# Minibinder design against a HigA family antidote protein

The target is an addiction module antidote protein of the HigA family, from Bacteroidia.

Target sequence: MNNLIEIIKGIHPGKFIERELNKKNLTQRALAEKTAIPFQTINAIIAGRRNLTTEQALKIDQALGFEDGFFAILQTHYDIKQYKEKELASLYTEAPRIRRSLFWDVDFSKINWGKYKDAVVKRVFERGSKDEIEEITRYYNLSTK

Starting binder: DDEEFRRLMAEFEEADDDTFEEIFDELLDLLMRAPGISEANEPEFRLAVEMYQQRLAEREFRQ

Predicted structure:
Amino acid sequence: MNNLIEIIKGIHPGKFIERELNKKNLTQRALAEKTAIPFQTINAIIAGRRNLTTEQALKIDQALGFEDGFFAILQTHYDIKQYKEKELASLYTEAPRIRRSLFWDVDFSKINWGKYKDAVVKRVFERGSKDEIEEITRYYNLSTK
Amino acid sequence: DDEEFRRLMAEFEEADDDTFEEIFDELLDLLMRAPGISEANEPEFRLAVEMYQQRLAEREFRQ
């Protein structure tokens, strides 16, 4: 259980539930019946419109043959990932003062500087000028040591 | 089967936006049915998941 979760963490639980239903040849309606969760709720979870509650997750664990906690833990990992991405995006809304040509392979004006921080830092340190390295250090408030 | 894992990883790395999810699903199938392969190749499976999430984000970014 823990090994599998560590490998697939960050994937929305609804996607994994849908995959398991397809592999077991079960319908969403059959899952709703097995779990006593309303069909509309199952459908919304699978579509990503609704998060799993702990109660719902435990029922789905049992219905699909997973250990207690599998889908609850997976939901928590997804929530953490979503929160961190949202938080980083809000911190880095304006582009650093670096050449567009360093990022020829993407649309520079649409780069999510928070989400791709590690990749940006690596590329600037490998290919950027000293001024650009200083700028990226300032932009992300990096330790200079 | 290590050969199947390597083939799927190579296909996944070259997959276009229309096919990468299907290939990733095959990698997950392998992970779940052959735990010895997943234990032997855990870092590579973790990389595959990271690549999958990055591919999803890049496809969304271009839309």

All structures and effects on binding described here were predicted computationally, not measured.

1. L28D+R46K weakened predicted binding and was dropped. In the starting binder, L28 in helix 2 lay against target R19, while R46 in helix 3 formed a salt bridge with target E6. The candidate could not be placed reliably on the target. Aspartate may have sacrificed useful nonpolar contact, but the lysine could also have contributed.

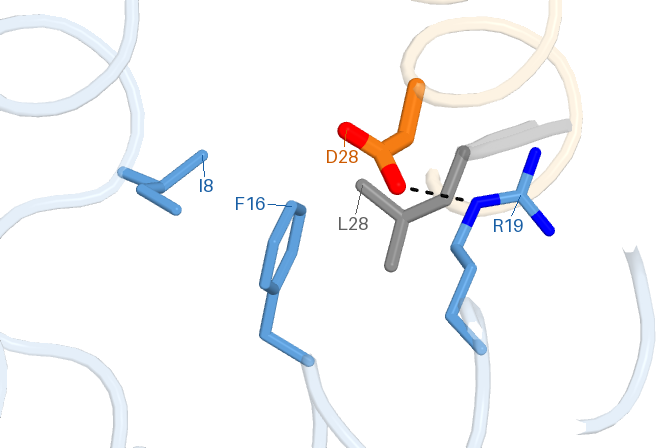
L28D near target I8, F16 and R19, with the old side chain in gray, the new one in orange and target residues in blue. The close-ups each come from a single predicted structure, whose polar contacts are dashed; the text goes by what most predictions agree on, which may be fewer bonds.

2. D29E, in helix 2, came out ahead in the prediction and became the parent. Aspartate had paired with target R19 and K23; glutamate paired only with R19 but also rested against it, perhaps helped by its extra methylene. Elsewhere, binder R46 and Q53 gained contact with target I7 and I11, respectively, while binder D25 lost its bridge to R19 and M32 left target F66.

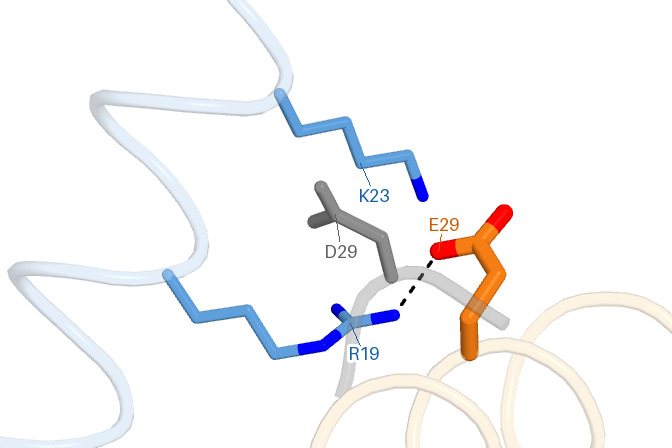
D29E beside target R19 and K23.

3. E42G+F61V was predicted to be deleterious, so the parent stayed. In helix 3, E42 had touched target I7, and F61 had nestled among target F103, I111, Y116, A119 and V120. No dependable complex emerged. Valine may be too small for that hydrophobic pocket, and glycine may loosen the helix.

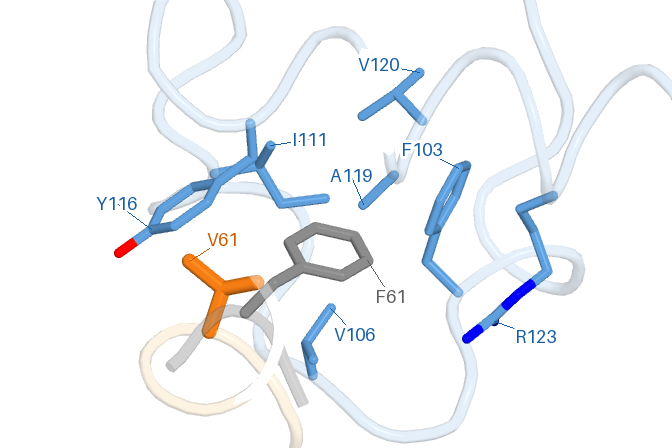
F61V with target F103, I111, Y116, A119 and V120.

4. F24Y+E29Q was predicted to bind far more weakly and was set aside. These helix 2 positions had supplied nonpolar contact with target I11 and a salt bridge to target R19. The new arrangement was uncertain, leaving either the added hydroxyl or the lost charge as a possible cause.

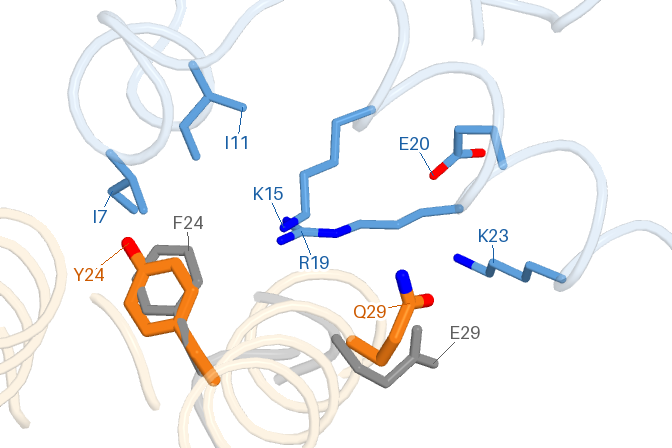
F24Y+E29Q with target I11, K15, R19 and K23.

5. With Q53L+Q54R, predicted binding was stronger, and both helix 3 mutations were kept. Leucine replaced a hydrogen bond to the backbone of target G10 with close packing against it, and still touched target I11. Arginine formed a salt bridge with target D118, which glutamine had only grazed. Either the nonpolar fit or the charge pair could explain the gain.

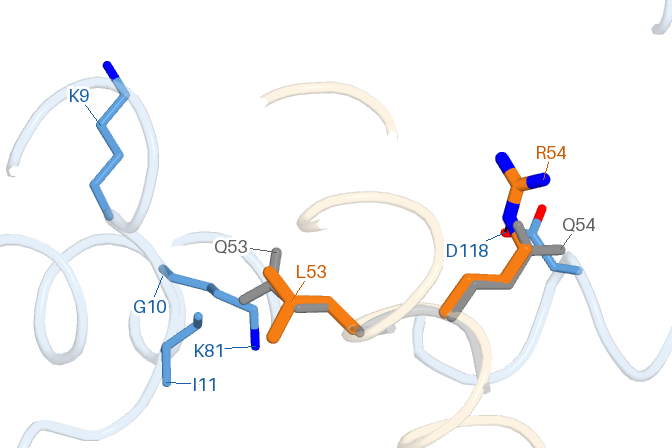
Q53L+Q54R with target G10, I11, K81 and D118.

6. E60Q+F61M fell far behind in the prediction and was discarded. Near the end of helix 3, E60 had made a salt bridge to target K115 and a hydrogen bond to target Y116; glutamine found no lasting partner. Methionine touched target V106 and Y116 but missed the rest of phenylalanine's pocket. Binder R54 also lost target D118, suggesting a wider loosening.

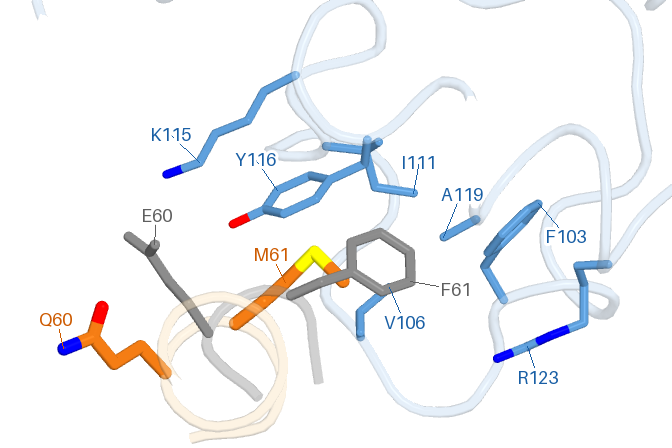
E60Q+F61M with target F103, V106, K115 and Y116.

7. Y52H+E60R, both in helix 3, was predicted to be very harmful and was not kept. Y52 had leaned on target I11 and K15, and the candidate had no convincing bound orientation. Histidine offers less packing surface, and arginine at 60 would plausibly repel target K115, the glutamate's former partner.

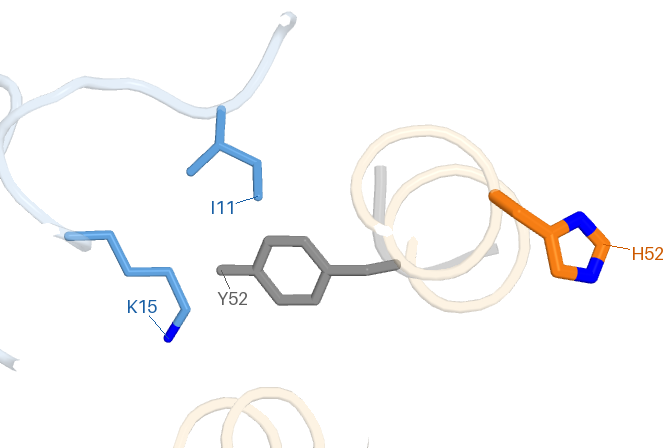
Y52H beside target I11 and K15.

8. A34N was predicted to be neutral, leaving the parent unchanged. Neither residue at this binder loop position engaged the target consistently, which probably explains the indifference.

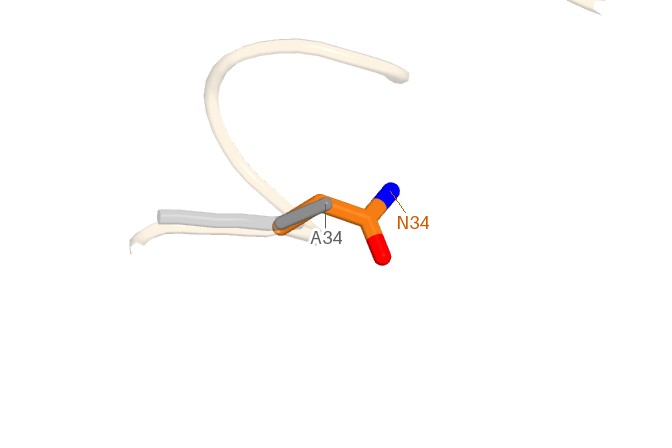
A34N, with no target residue close enough to be drawn.

9. F24W+L31R made predicted binding much weaker and was rejected. On helix 2, F24 had contacted target I11 and K15, and L31 had covered target L4 and I7. The new contacts could not be established. Arginine would bring charge to a hydrophobic patch, and tryptophan may have been too bulky.

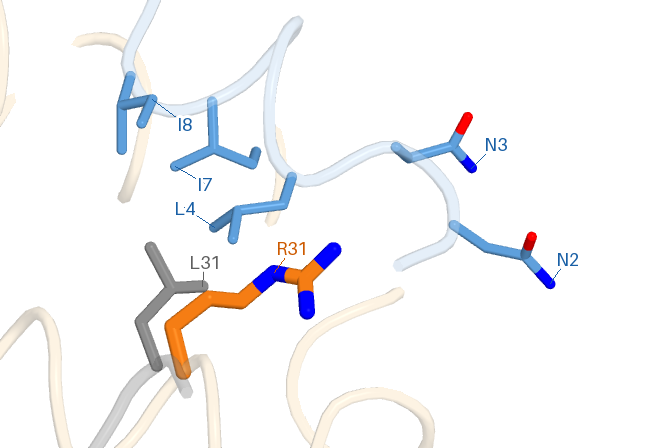
L31R near target N3, L4, I7 and I8.

10. R33S+E42Q was predicted to be beneficial and gave the next parent. Position 33 in helix 2 had no stable target contact before or after. In helix 3, Q42 kept the contact with target I7 and added target N3, while binder E29 gained a bridge to target K23. Its location makes Q42 the likelier contributor, although it was not tested alone.

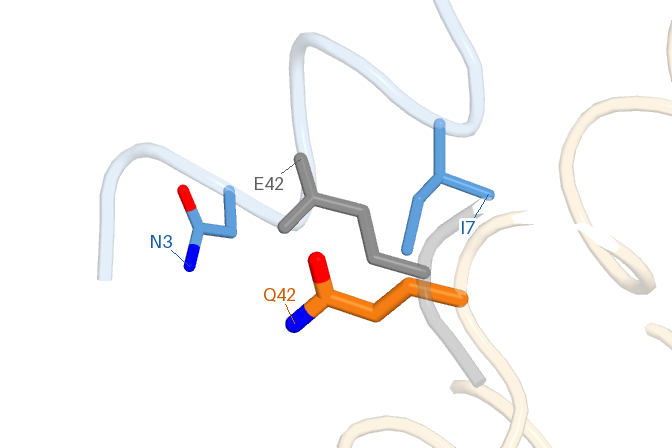
E42Q beside target N3 and I7.

11. F5L+A57K was predicted to bind more tightly, and both mutations were carried forward. In helix 3, A57 had only brushed target Y116, whereas the longer, positive lysine reached target E85. That salt bridge is a plausible cause. Position 5 in helix 1 made no persistent target contact, but an indirect effect remains possible.

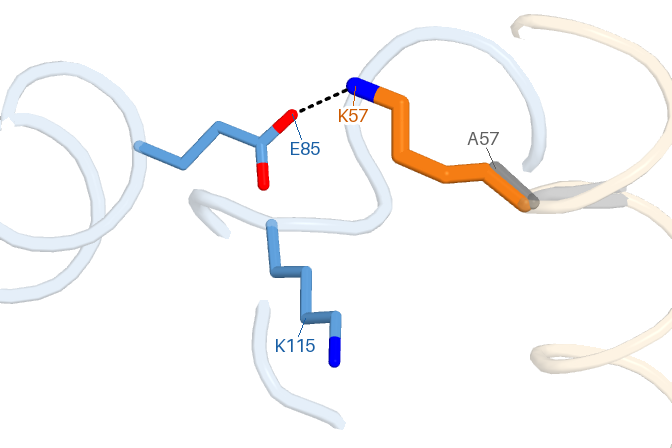
A57K with target E85 and K115.

12. S38A+E58D came out about level in the prediction, and the parent was retained. Both sit in helix 3, where neither residue at 38 held a target contact. Shortening E58 removed its salt bridge to target K122, and binder Y52 lost a hydrogen bond to target K15. Neither interaction appeared essential here.

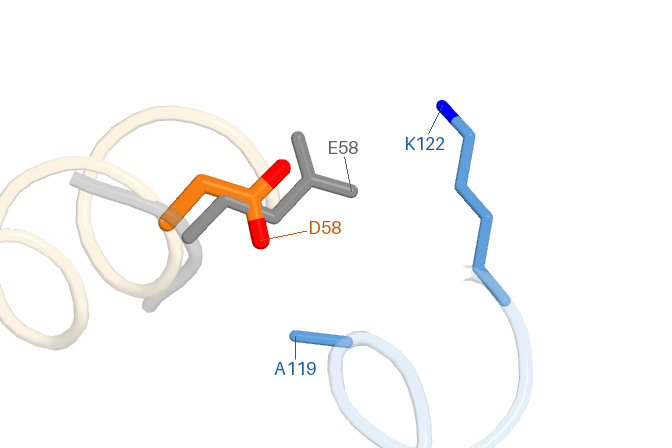
E58D near target A119 and K122.

13. E29D+I37L was predicted to be harmless but was not adopted. Aspartate bridged target R19 and K23, where glutamate in this parent reached only R19. Position 37 in helix 3 had no regular partner either way. The contacts do not explain why reversing D29E cost so little; the changed background or I37L may have mattered.

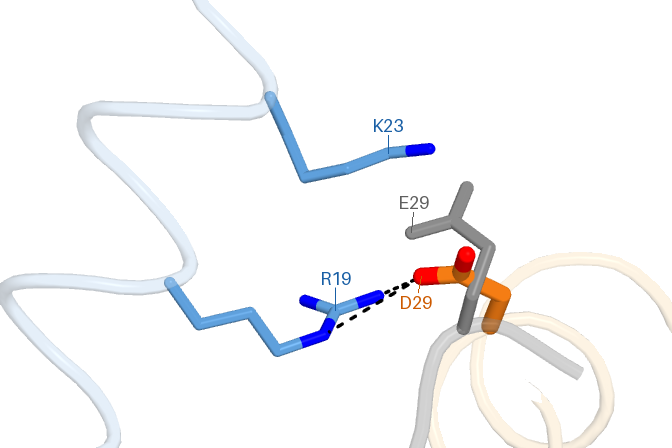
E29D beside target R19 and K23.

14. For D25Q+Q42T, predicted binding was far weaker, so the parent stood. In helix 2, Q25 gave up aspartate's salt bridge to target K15 and lay against target R19. Binder F24 and Y52 lost K15 too. In helix 3, the shorter T42 retained target I7 but not N3. The combined losses around K15 may account for much of the drop.

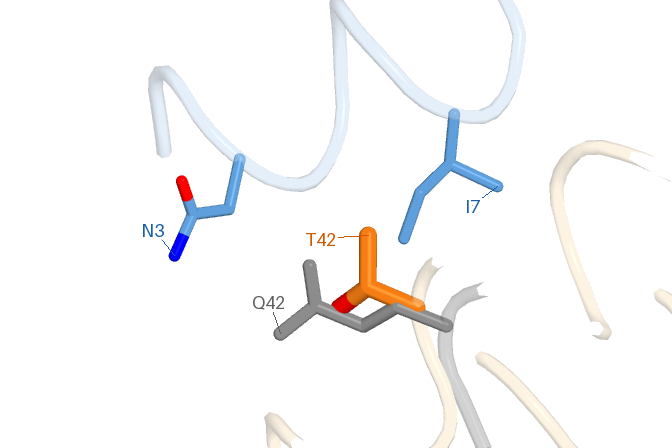
Q42T beside target N3 and I7.

15. R46H+R54F, in helix 3, came out behind in the prediction and was dropped. Histidine still touched target I7 but lacked arginine's hydrogen bonds to the backbone of target I7 and K9. Phenylalanine exchanged the salt bridge to target D118 for packing against D118, A119 and K122. That packing apparently did not make up for the lost polar interactions.

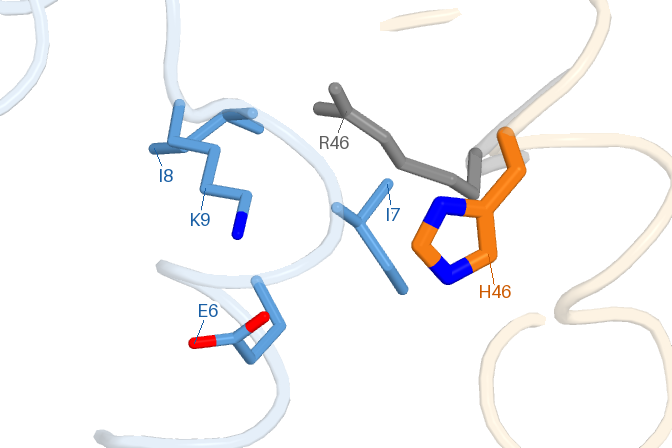
R46H with target E6, I7, I8 and K9.

16. R46D+V49W was predicted to be strongly deleterious and went no further. In helix 3, V49 had fitted against target I7, I8 and I11. No trustworthy placement was found, but tryptophan may have overcrowded this site, and aspartate cannot donate the hydrogen bonds that R46 had made to the target backbone.

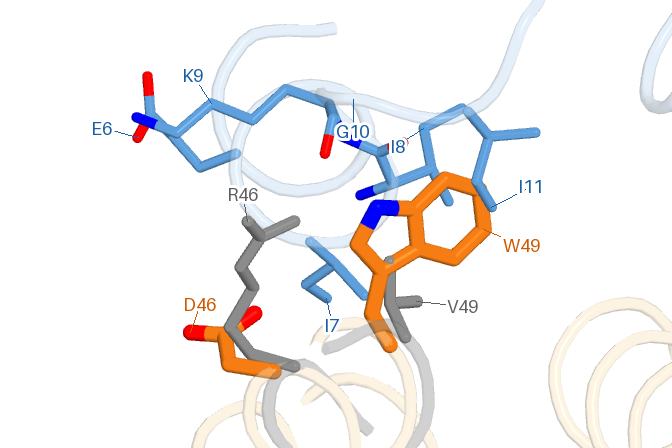
R46D+V49W with the target stretch from E6 to I11.

17. Q42L+E60K was predicted to bind more weakly, and neither helix 3 mutation was kept. Leucine held target I7 but lost N3. Lysine forfeited the bridge to target K115 and only skimmed target Y116, possibly through charge repulsion. Binder R54 and F61 also parted from target D118 and V120, respectively.

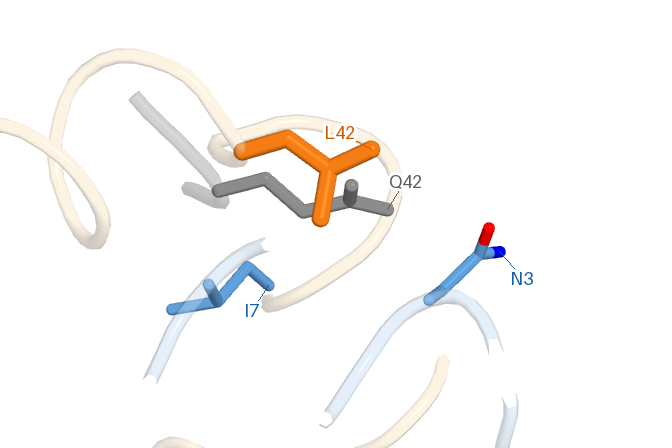
Q42L beside target N3 and I7.

The best design was candidate 11, carrying F5L+D29E+R33S+E42Q+Q53L+Q54R+A57K. Its predicted binding was far stronger than that of the starting binder, and its interface was modelled with confidence.

Final sequence: DDEELRRLMAEFEEADDDTFEEIFDELLELLMSAPGISEANQPEFRLAVEMYLRRLKEREFRQ

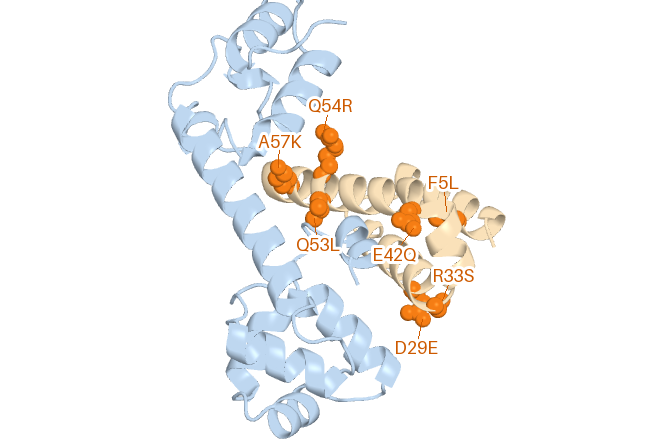
The whole final complex, with the target in pale blue, the binder in pale orange and side chains that differ from the start as orange spheres.

The predictions favor a binder that covers two hydrophobic regions. Binder F24, L28, L31, M32, V49, Y52 and L53 supplied aromatic and aliphatic side chains for the surface around target L4, I7, I8, I11 and F16. The ring of binder F61 occupied the pocket formed by target F103, I111, Y116, A119 and V120.

Around these regions, the predictions favor complementary charges: acidic residues at binder 25, 29 and 60 for target K15, R19 and K115, and long basic residues at 54 and 57 for target D118 and E85. They also favor glutamine at 42, beside target N3, and arginine at 46, reaching the target backbone. Binder positions 34, 37, 38 and 58 tolerated the mutations tried.

The changes to avoid, on these predictions, are charge at 28 or 31, larger side chains at 24 or 49, loss of the ring at 61, and removal or reversal of the charge at 25 or 60. Each was tested alongside another mutation, so its individual cost remains an inference.